Engineer: The target is an archaeal nucleoside 2-deoxyribosyltransferase: MKIYLAGKLGTESEKERLLKIDLLCKSIGLDTFLPHRDVGICRGIDDVERVFHGDIIEGFNECDLVIASLDGLNVGSGTAWELGYAYAKGIPSIGLKIDEPVEEAIEYLSAIVIGSMPIVRSLEELKNKIIEILNLKV

The starting binder is a nanobody: QVQLQESGGGLVEAGGSLRLSCLGSGLVSGLLIRGWFRQAPGKEREFVASILVGSGITNYADSVKGRFTISRDNAKNTVYLQMSSLKPEDTAVYYCAGRDLRGTDVWGQGTQVTVSS

A model of the two together, with the target as the first chain:
Amino acid sequence: MKIYLAGKLGTESEKERLLKIDLLCKSIGLDTFLPHRDVGICRGIDDVERVFHGDIIEGFNECDLVIASLDGLNVGSGTAWELGYAYAKGIPSIGLKIDEPVEEAIEYLSAIVIGSMPIVRSLEELKNKIIEILNLKV
Amino acid sequence: QVQLQESGGGLVEAGGSLRLSCLGSGLVSGLLIRGWFRQAPGKEREFVASILVGSGITNYADSVKGRFTISRDNAKNTVYLQMSSLKPEDTAVYYCAGRDLRGTDVWGQGTQVTVSS
């Protein structure tokens, strides 16, 4: 199972949120693609082609699931683009928003993000959701 | 609304082969996993095979392992079940299914497979 980790990467706090999701996925035996680890951050115009190709072409290749870190005061343009791309390709997404209820963040998340995916409120809820959906045998 | 439709069922002799298709229509985004189940007369529905839509990772019931192969064609939104070395005990109605992230299962109407001895 291949999981694309989407989220803002501009601050250490934002990177730490994604790292916690990565560690959760690894704790249950799941492979992840983490953009800042696996491709690196765009530091200027010379990085644009490498980052786009690494994240979108390589990162989404045979991807089963997107997990998006949605904490903070906006989704971020790169994350929003990735979520739209995943939706068009039929790749399911789960949002994680710990810092406040979705109902209080509608302006920041937009109806498009909220309407296109389930959003969970904790790492434990995220873990339980992933385990549940992988058990098709029932 | 997502809808699944099976095709390819029929009558086949023991030892023969048959290929089932499961065409998806409607908004199929969000189906993480798709699979096949079967139900023989007087028995409970049982798992046959599953496939992760993105990576193509498969899982099989022990009773069909080595004889059946699940595959997908994402461009056609279709999942297949290639059945080989068929036995009379494989006689059942075969259902395709999918599960989304909300835990909602989507089922086809079923297709009859009959294996004669």

Analyst: Every structure and binding outcome here is predicted by computation, not measured.

Engineer: I only have budget for improvements. Does changing binder glycine 30 to glutamine and arginine 34 to methionine qualify?

Analyst: It doesn't; predicted binding goes down. The nanobody has no reliable placement on the target with or without these CDR1 mutations, so contacts can't explain why. The starting design remains our reference.

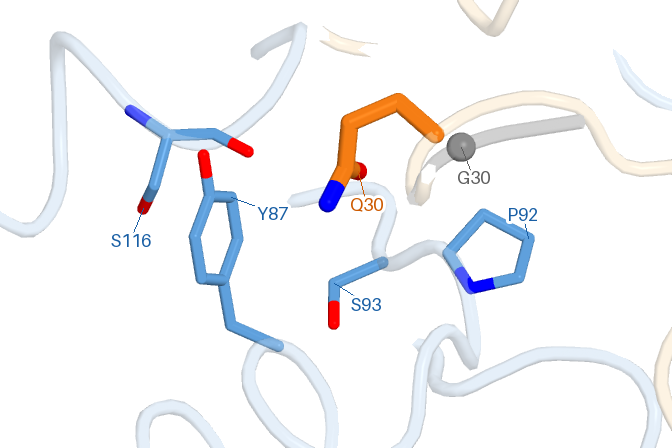
Glycine 30 to glutamine, with the old residue gray, the new one orange, and target Tyr87, Pro92, Ser93 and Ser116 blue. The close-ups each come from a single predicted structure, whose polar contacts are dashed; the text goes by what most predictions agree on, which may be fewer bonds.

Engineer: Could glycine 35 to asparagine in CDR1, with arginine 99 to tryptophan in CDR3, weaken the interaction?

Analyst: Yes, it is predicted to. Where the binder sits is still uncertain, leaving no structural explanation. Neither mutation is kept.

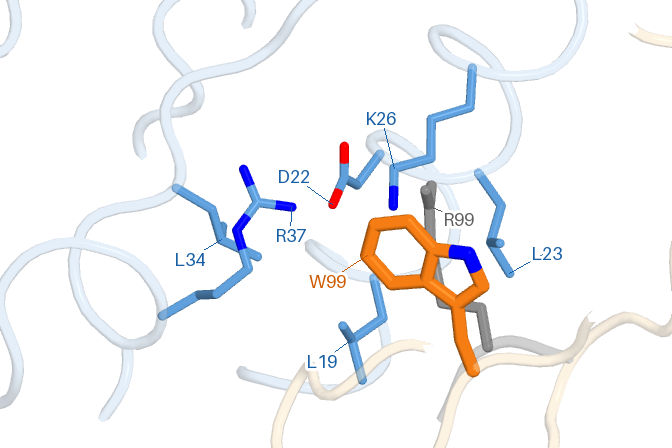
Arginine 99 to tryptophan, with the old binder overlaid on the new pose near target Leu19, Asp22, Leu23 and Lys26.

Engineer: Tell me what leucine 101 to alanine, in CDR3, does to affinity.

Analyst: It raises predicted affinity greatly. The binder now takes a well-defined position, with Ala101 against target Pro118. Leucine may be too bulky to let the loop settle there, whereas a methyl group fits. This candidate becomes the reference.

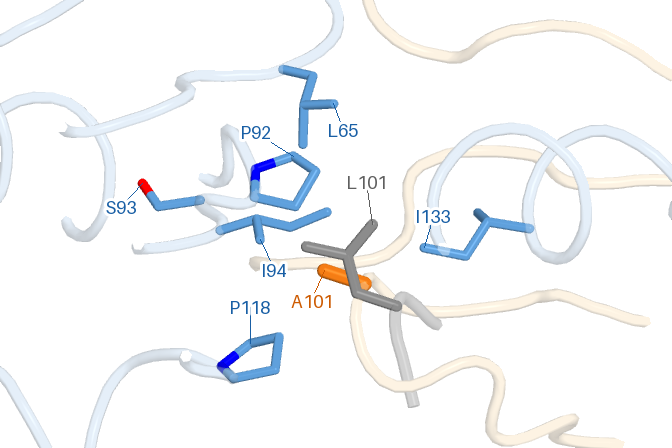
Leucine 101 to alanine, with target Pro92, Ile94, Pro118 and Ile133.

Engineer: Evaluate glycine 54 to asparagine in CDR2, together with alanine 101 to valine.

Analyst: Computed affinity decreases. Gly54's backbone hydrogen bond to target Asp64 gives way to a bond from Asn54 to the backbone of target Cys63. Val101 touches target Pro92 and Ile94 as well as Pro118, but binder Leu32 loses target Leu65. Valine may crowd this hydrophobic patch, though either mutation could be responsible. The reference stands.

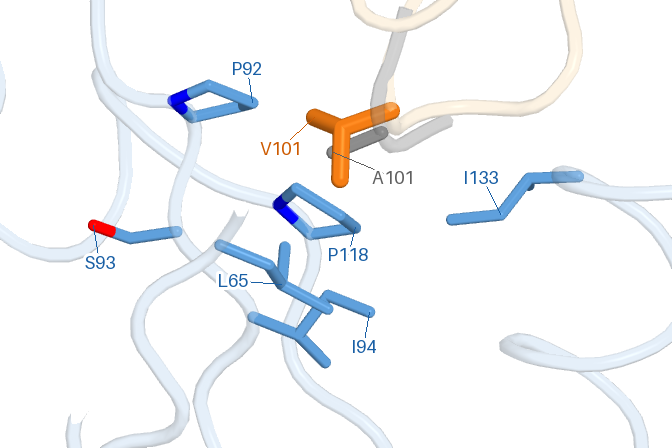
Alanine 101 to valine, with target Leu65, Pro92, Ile94 and Pro118.

Engineer: If we changed glycine 35 to valine, would binding suffer?

Analyst: Yes, modelled binding suffers. Valine rests against target Leu136, which glycine only grazes. Binder Phe37 gains contact with target Val138, and binder Arg72 forms a salt bridge with target Glu62. However, binder Ile33 and Phe47 lose target Leu136 and Lys137, respectively. The rearrangement seems to cost more than it returns, so glycine stays.

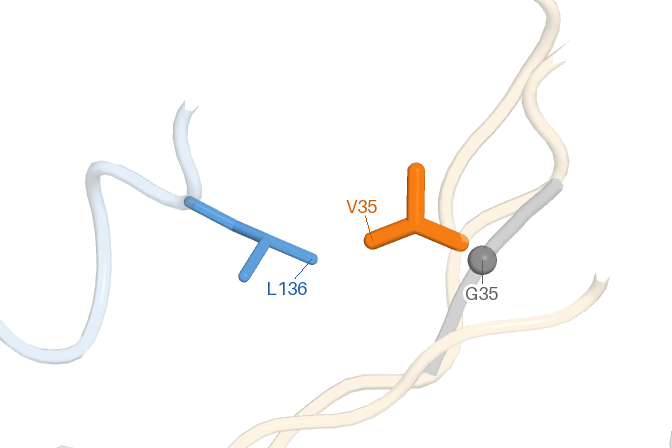
Glycine 35 to valine, beside target Leu136.

Engineer: Does glycine 35 to phenylalanine earn a place in my budget?

Analyst: No, predicted binding drops. The ring finds no stable contact, binder Ile33 and Phe37 both lose target Leu136, and binder Phe47 loses target Lys137. As with valine, bulk here appears to disturb the neighbors' packing. We keep glycine.

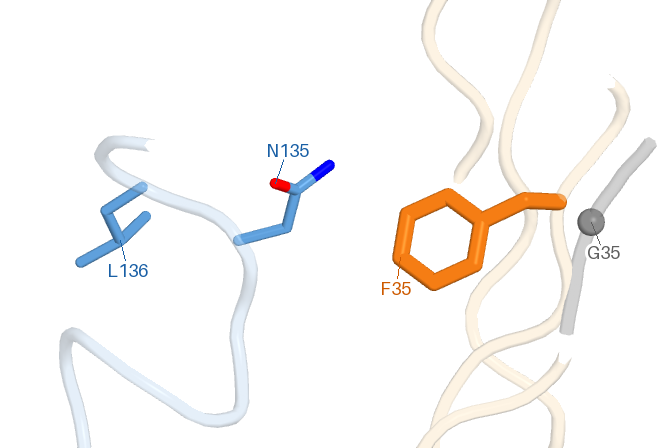
Glycine 35 to phenylalanine, with target Asn135 and Leu136.

Engineer: Could arginine 99 to asparagine, with aspartate 100 to arginine, weaken the interaction?

Analyst: Yes, the predicted weakening is severe. In the reference, Arg99 hydrogen-bonds to the backbone of target Glu132 and Asn135 and lies against Ile133 and Leu136, while binder Asp100 only brushes Ile133. The candidate has no dependable pose and is dropped. Asparagine probably lacks the reach to replace arginine at this helix end, though the two mutations aren't separated.

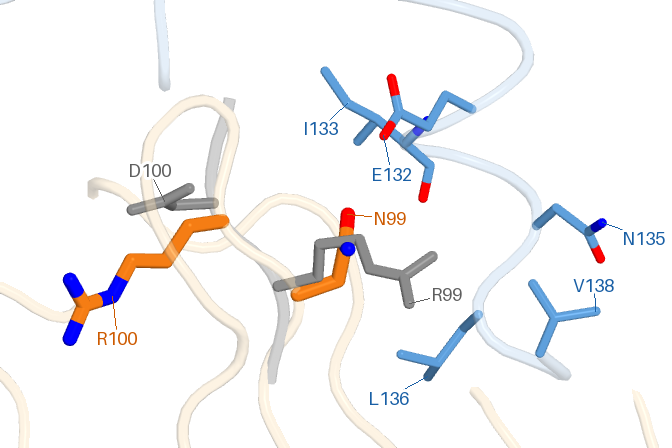
Arginine 99 to asparagine and aspartate 100 to arginine, overlaid on the reference pose near target Glu132, Ile133, Asn135 and Leu136.

Engineer: Tell me what leucine 32 to methionine plus serine 55 to tryptophan does to affinity.

Analyst: It sharply lowers expected affinity. Leu32 in CDR1 nestles among target Met1, Leu65, Pro92 and Ile133. Ser55 in CDR2 hydrogen-bonds to target Asp64 through both backbone and side chain. With the pair replaced, the placement becomes uncertain. Trading a small hydroxyl for a bulky ring is a plausible cause, but methionine may contribute. Neither is kept.

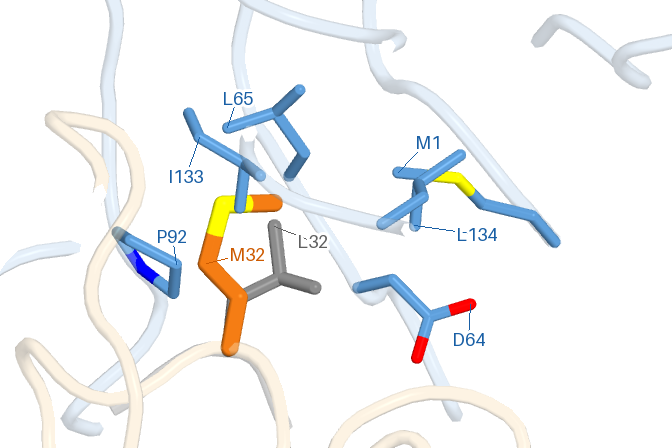
Leucine 32 to methionine, overlaid on the reference pose among target Met1, Leu65, Pro92 and Ile133.

Engineer: Evaluate serine 55 to histidine combined with arginine 99 to tyrosine.

Analyst: Predicted affinity falls steeply, and no clear binding mode remains. The rings presumably can't reproduce serine's bonding to target Asp64 or arginine's to the target backbone, though I can't apportion the loss. The reference is unchanged.

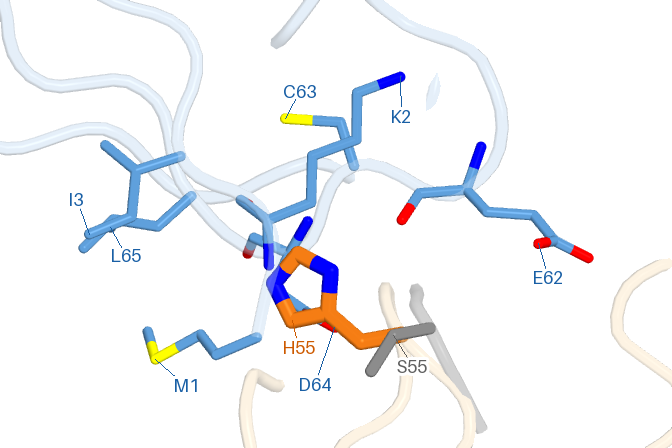
Serine 55 to histidine, overlaid on the reference pose near target Glu62, Cys63 and Asp64.

Engineer: If we mutated leucine 52 to aspartate, in CDR2, would binding suffer?

Analyst: Yes, badly, according to the prediction. Leu52 leans on target Met1 and Asp64, whereas the candidate has no settled position. Aspartate removes hydrophobic surface and would put a negative charge beside Asp64, which probably repels it. Leucine stays.

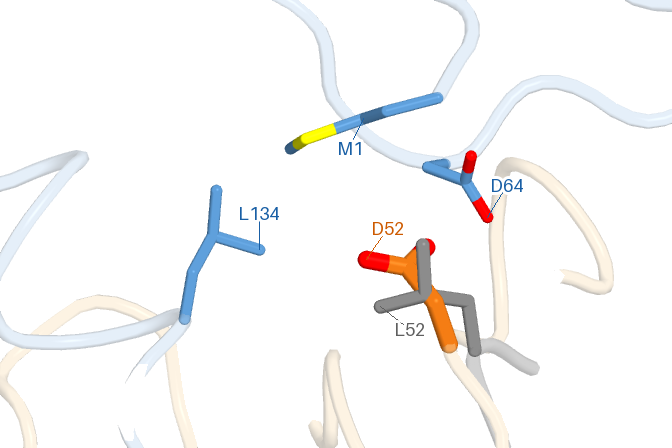
Leucine 52 to aspartate, overlaid on the reference pose near target Met1, Asp64 and Leu134.

Engineer: Is glycine 30 to threonine, with arginine 34 to lysine, worth my budget?

Analyst: It isn't; computed binding goes down. Before and after, position 30 only skims target Gly90 and Pro92, and position 34 hardly reaches target Leu136. The contacts don't explain the decline, and the reference stands.

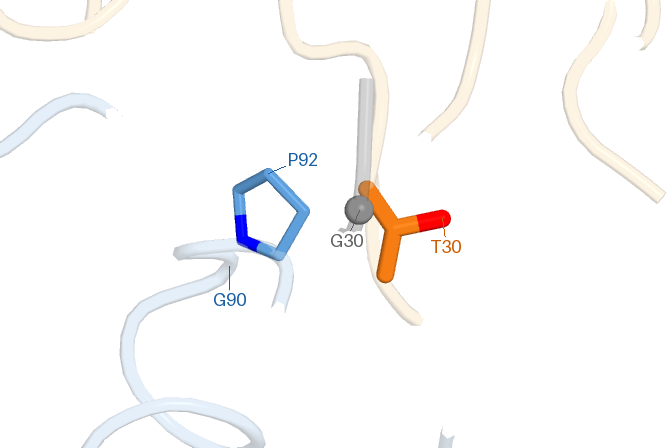
Glycine 30 to threonine, with target Gly90 and Pro92.

Engineer: Could glycine 54 to arginine weaken the interaction?

Analyst: Yes, it is expected to weaken it greatly. Arginine lies against target Cys63, Asp64 and Ile91, but the backbone hydrogen bond to Asp64 disappears, as it does in the asparagine candidate. Glycine may permit a close approach or loop shape that this bond needs, and we retain it.

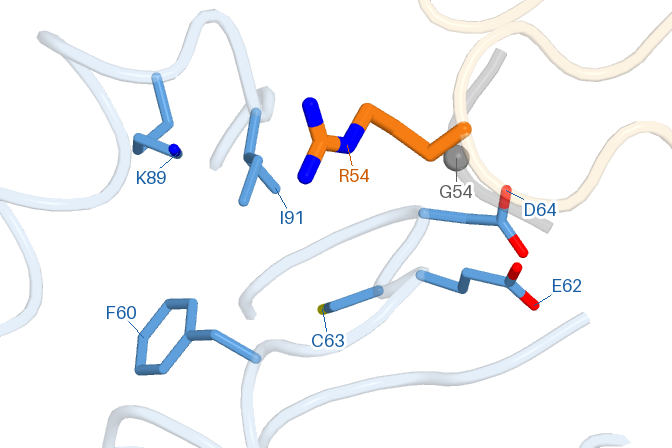
Glycine 54 to arginine, with target Cys63, Asp64 and Ile91.

Engineer: Tell me what glycine 30 to arginine plus arginine 102 to tyrosine does to affinity.

Analyst: It raises modelled affinity. Where glycine makes almost no contact, Arg30 reaches target Tyr87, lying against it and hydrogen-bonding to its backbone and side chain. In CDR3, Tyr102 preserves the old arginine's hydrogen bonds to target Met117 and Lys129 and its contact with Pro118, and adds packing against Met117. Arginine's reach and the ring's fit on a nonpolar surface could both help. This candidate becomes the reference.

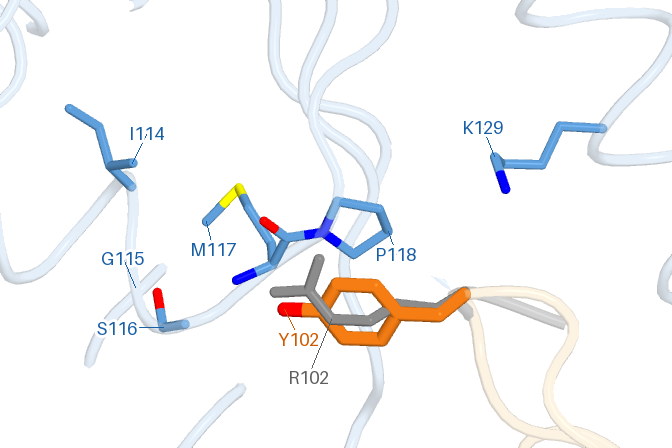
Arginine 102 to tyrosine, with target Met117, Pro118 and Lys129.

Engineer: Evaluate leucine 32 to asparagine.

Analyst: Predicted affinity decreases. Asparagine still touches target Pro92 and bonds to the backbone of Ile133, but gives up leucine's packing with Met1, Leu65 and Ile133. Binder Arg99 also loses target Ile133, and binder Phe37 loses target Lys137. New contacts from binder Ile33, Ser50 and Ile57 apparently don't compensate. This patch seems to prefer a hydrophobic side chain, so leucine stays.

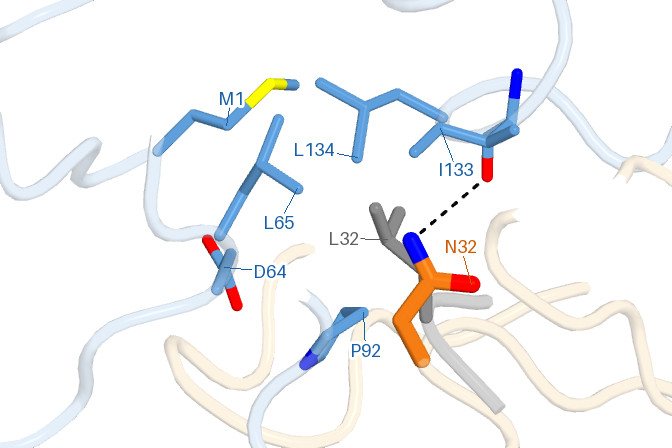
Leucine 32 to asparagine, among target Met1, Leu65, Pro92 and Ile133.

Engineer: If we changed glycine 103 to leucine and threonine 104 to arginine, in CDR3, would binding suffer?

Analyst: No, it is predicted to improve. Gly103 scarcely meets target Ile133, while leucine lies along the target helix at Lys129, Glu132 and Ile133. Hydrogen bonds from binder Arg99 to target Ile133 and from binder Tyr102 to target Lys129 are lost, but the added packing may outweigh them. Position 104 has no lasting contact either way, although its contribution can't be excluded. Both mutations are kept.

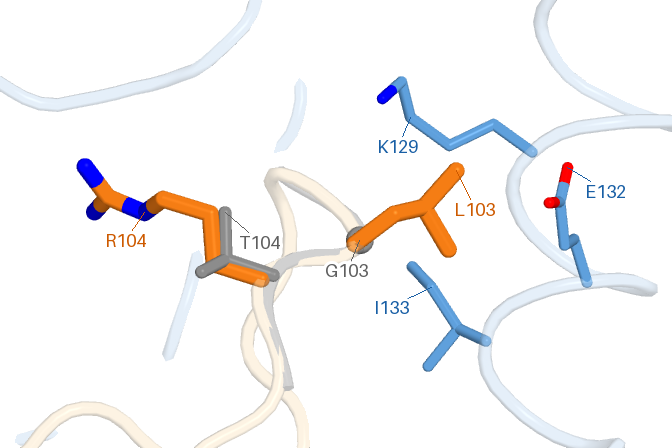
Glycine 103 to leucine and threonine 104 to arginine, with target Lys129, Glu132 and Ile133.

Engineer: Which design is best overall?

Analyst: That last candidate, carrying Arg30, Ala101, Tyr102, Leu103 and Arg104. It has a confidently modelled interface and is predicted to bind far better than the start: QVQLQESGGGLVEAGGSLRLSCLGSGLVSRLLIRGWFRQAPGKEREFVASILVGSGITNYADSVKGRFTISRDNAKNTVYLQMSSLKPEDTAVYYCAGRDAYLRDVWGQGTQVTVSS

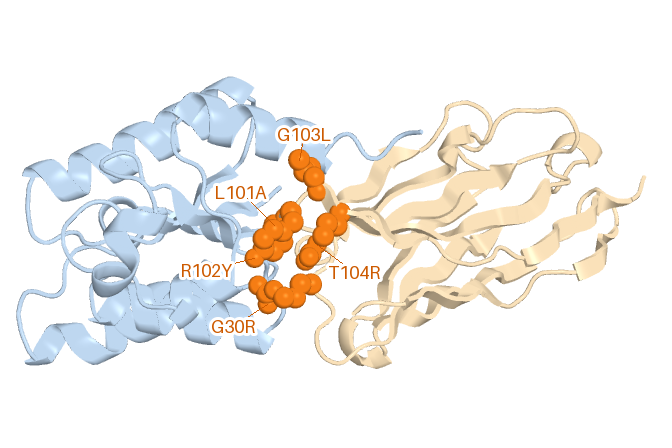
The final complex, with the target pale blue, the binder pale orange and side chains that differ from the start as orange spheres.

Engineer: What does this target want from a binder?

Analyst: The predictions favor a small side chain at binder position 101, against target Pro118, and hydrophobic ones at 32 and 52, around target Met1. Binder Ile33 and Phe37 add nonpolar cover for target Leu136. For polar anchors, they favor Gly54 and Ser55 at target Asp64, and the long Arg99 at the backbone of target Glu132 and Asn135. They also support Arg30 at target Tyr87, an aromatic residue at 102 and leucine at 103, though each comes from a paired change.

They disfavor bulk at binder positions 35 and 54, a negative charge at 52 and a polar residue at 32, and every candidate replacing Ser55 or Arg99 fares worse. Added contact appears to help when the binder's existing anchors stay largely in place.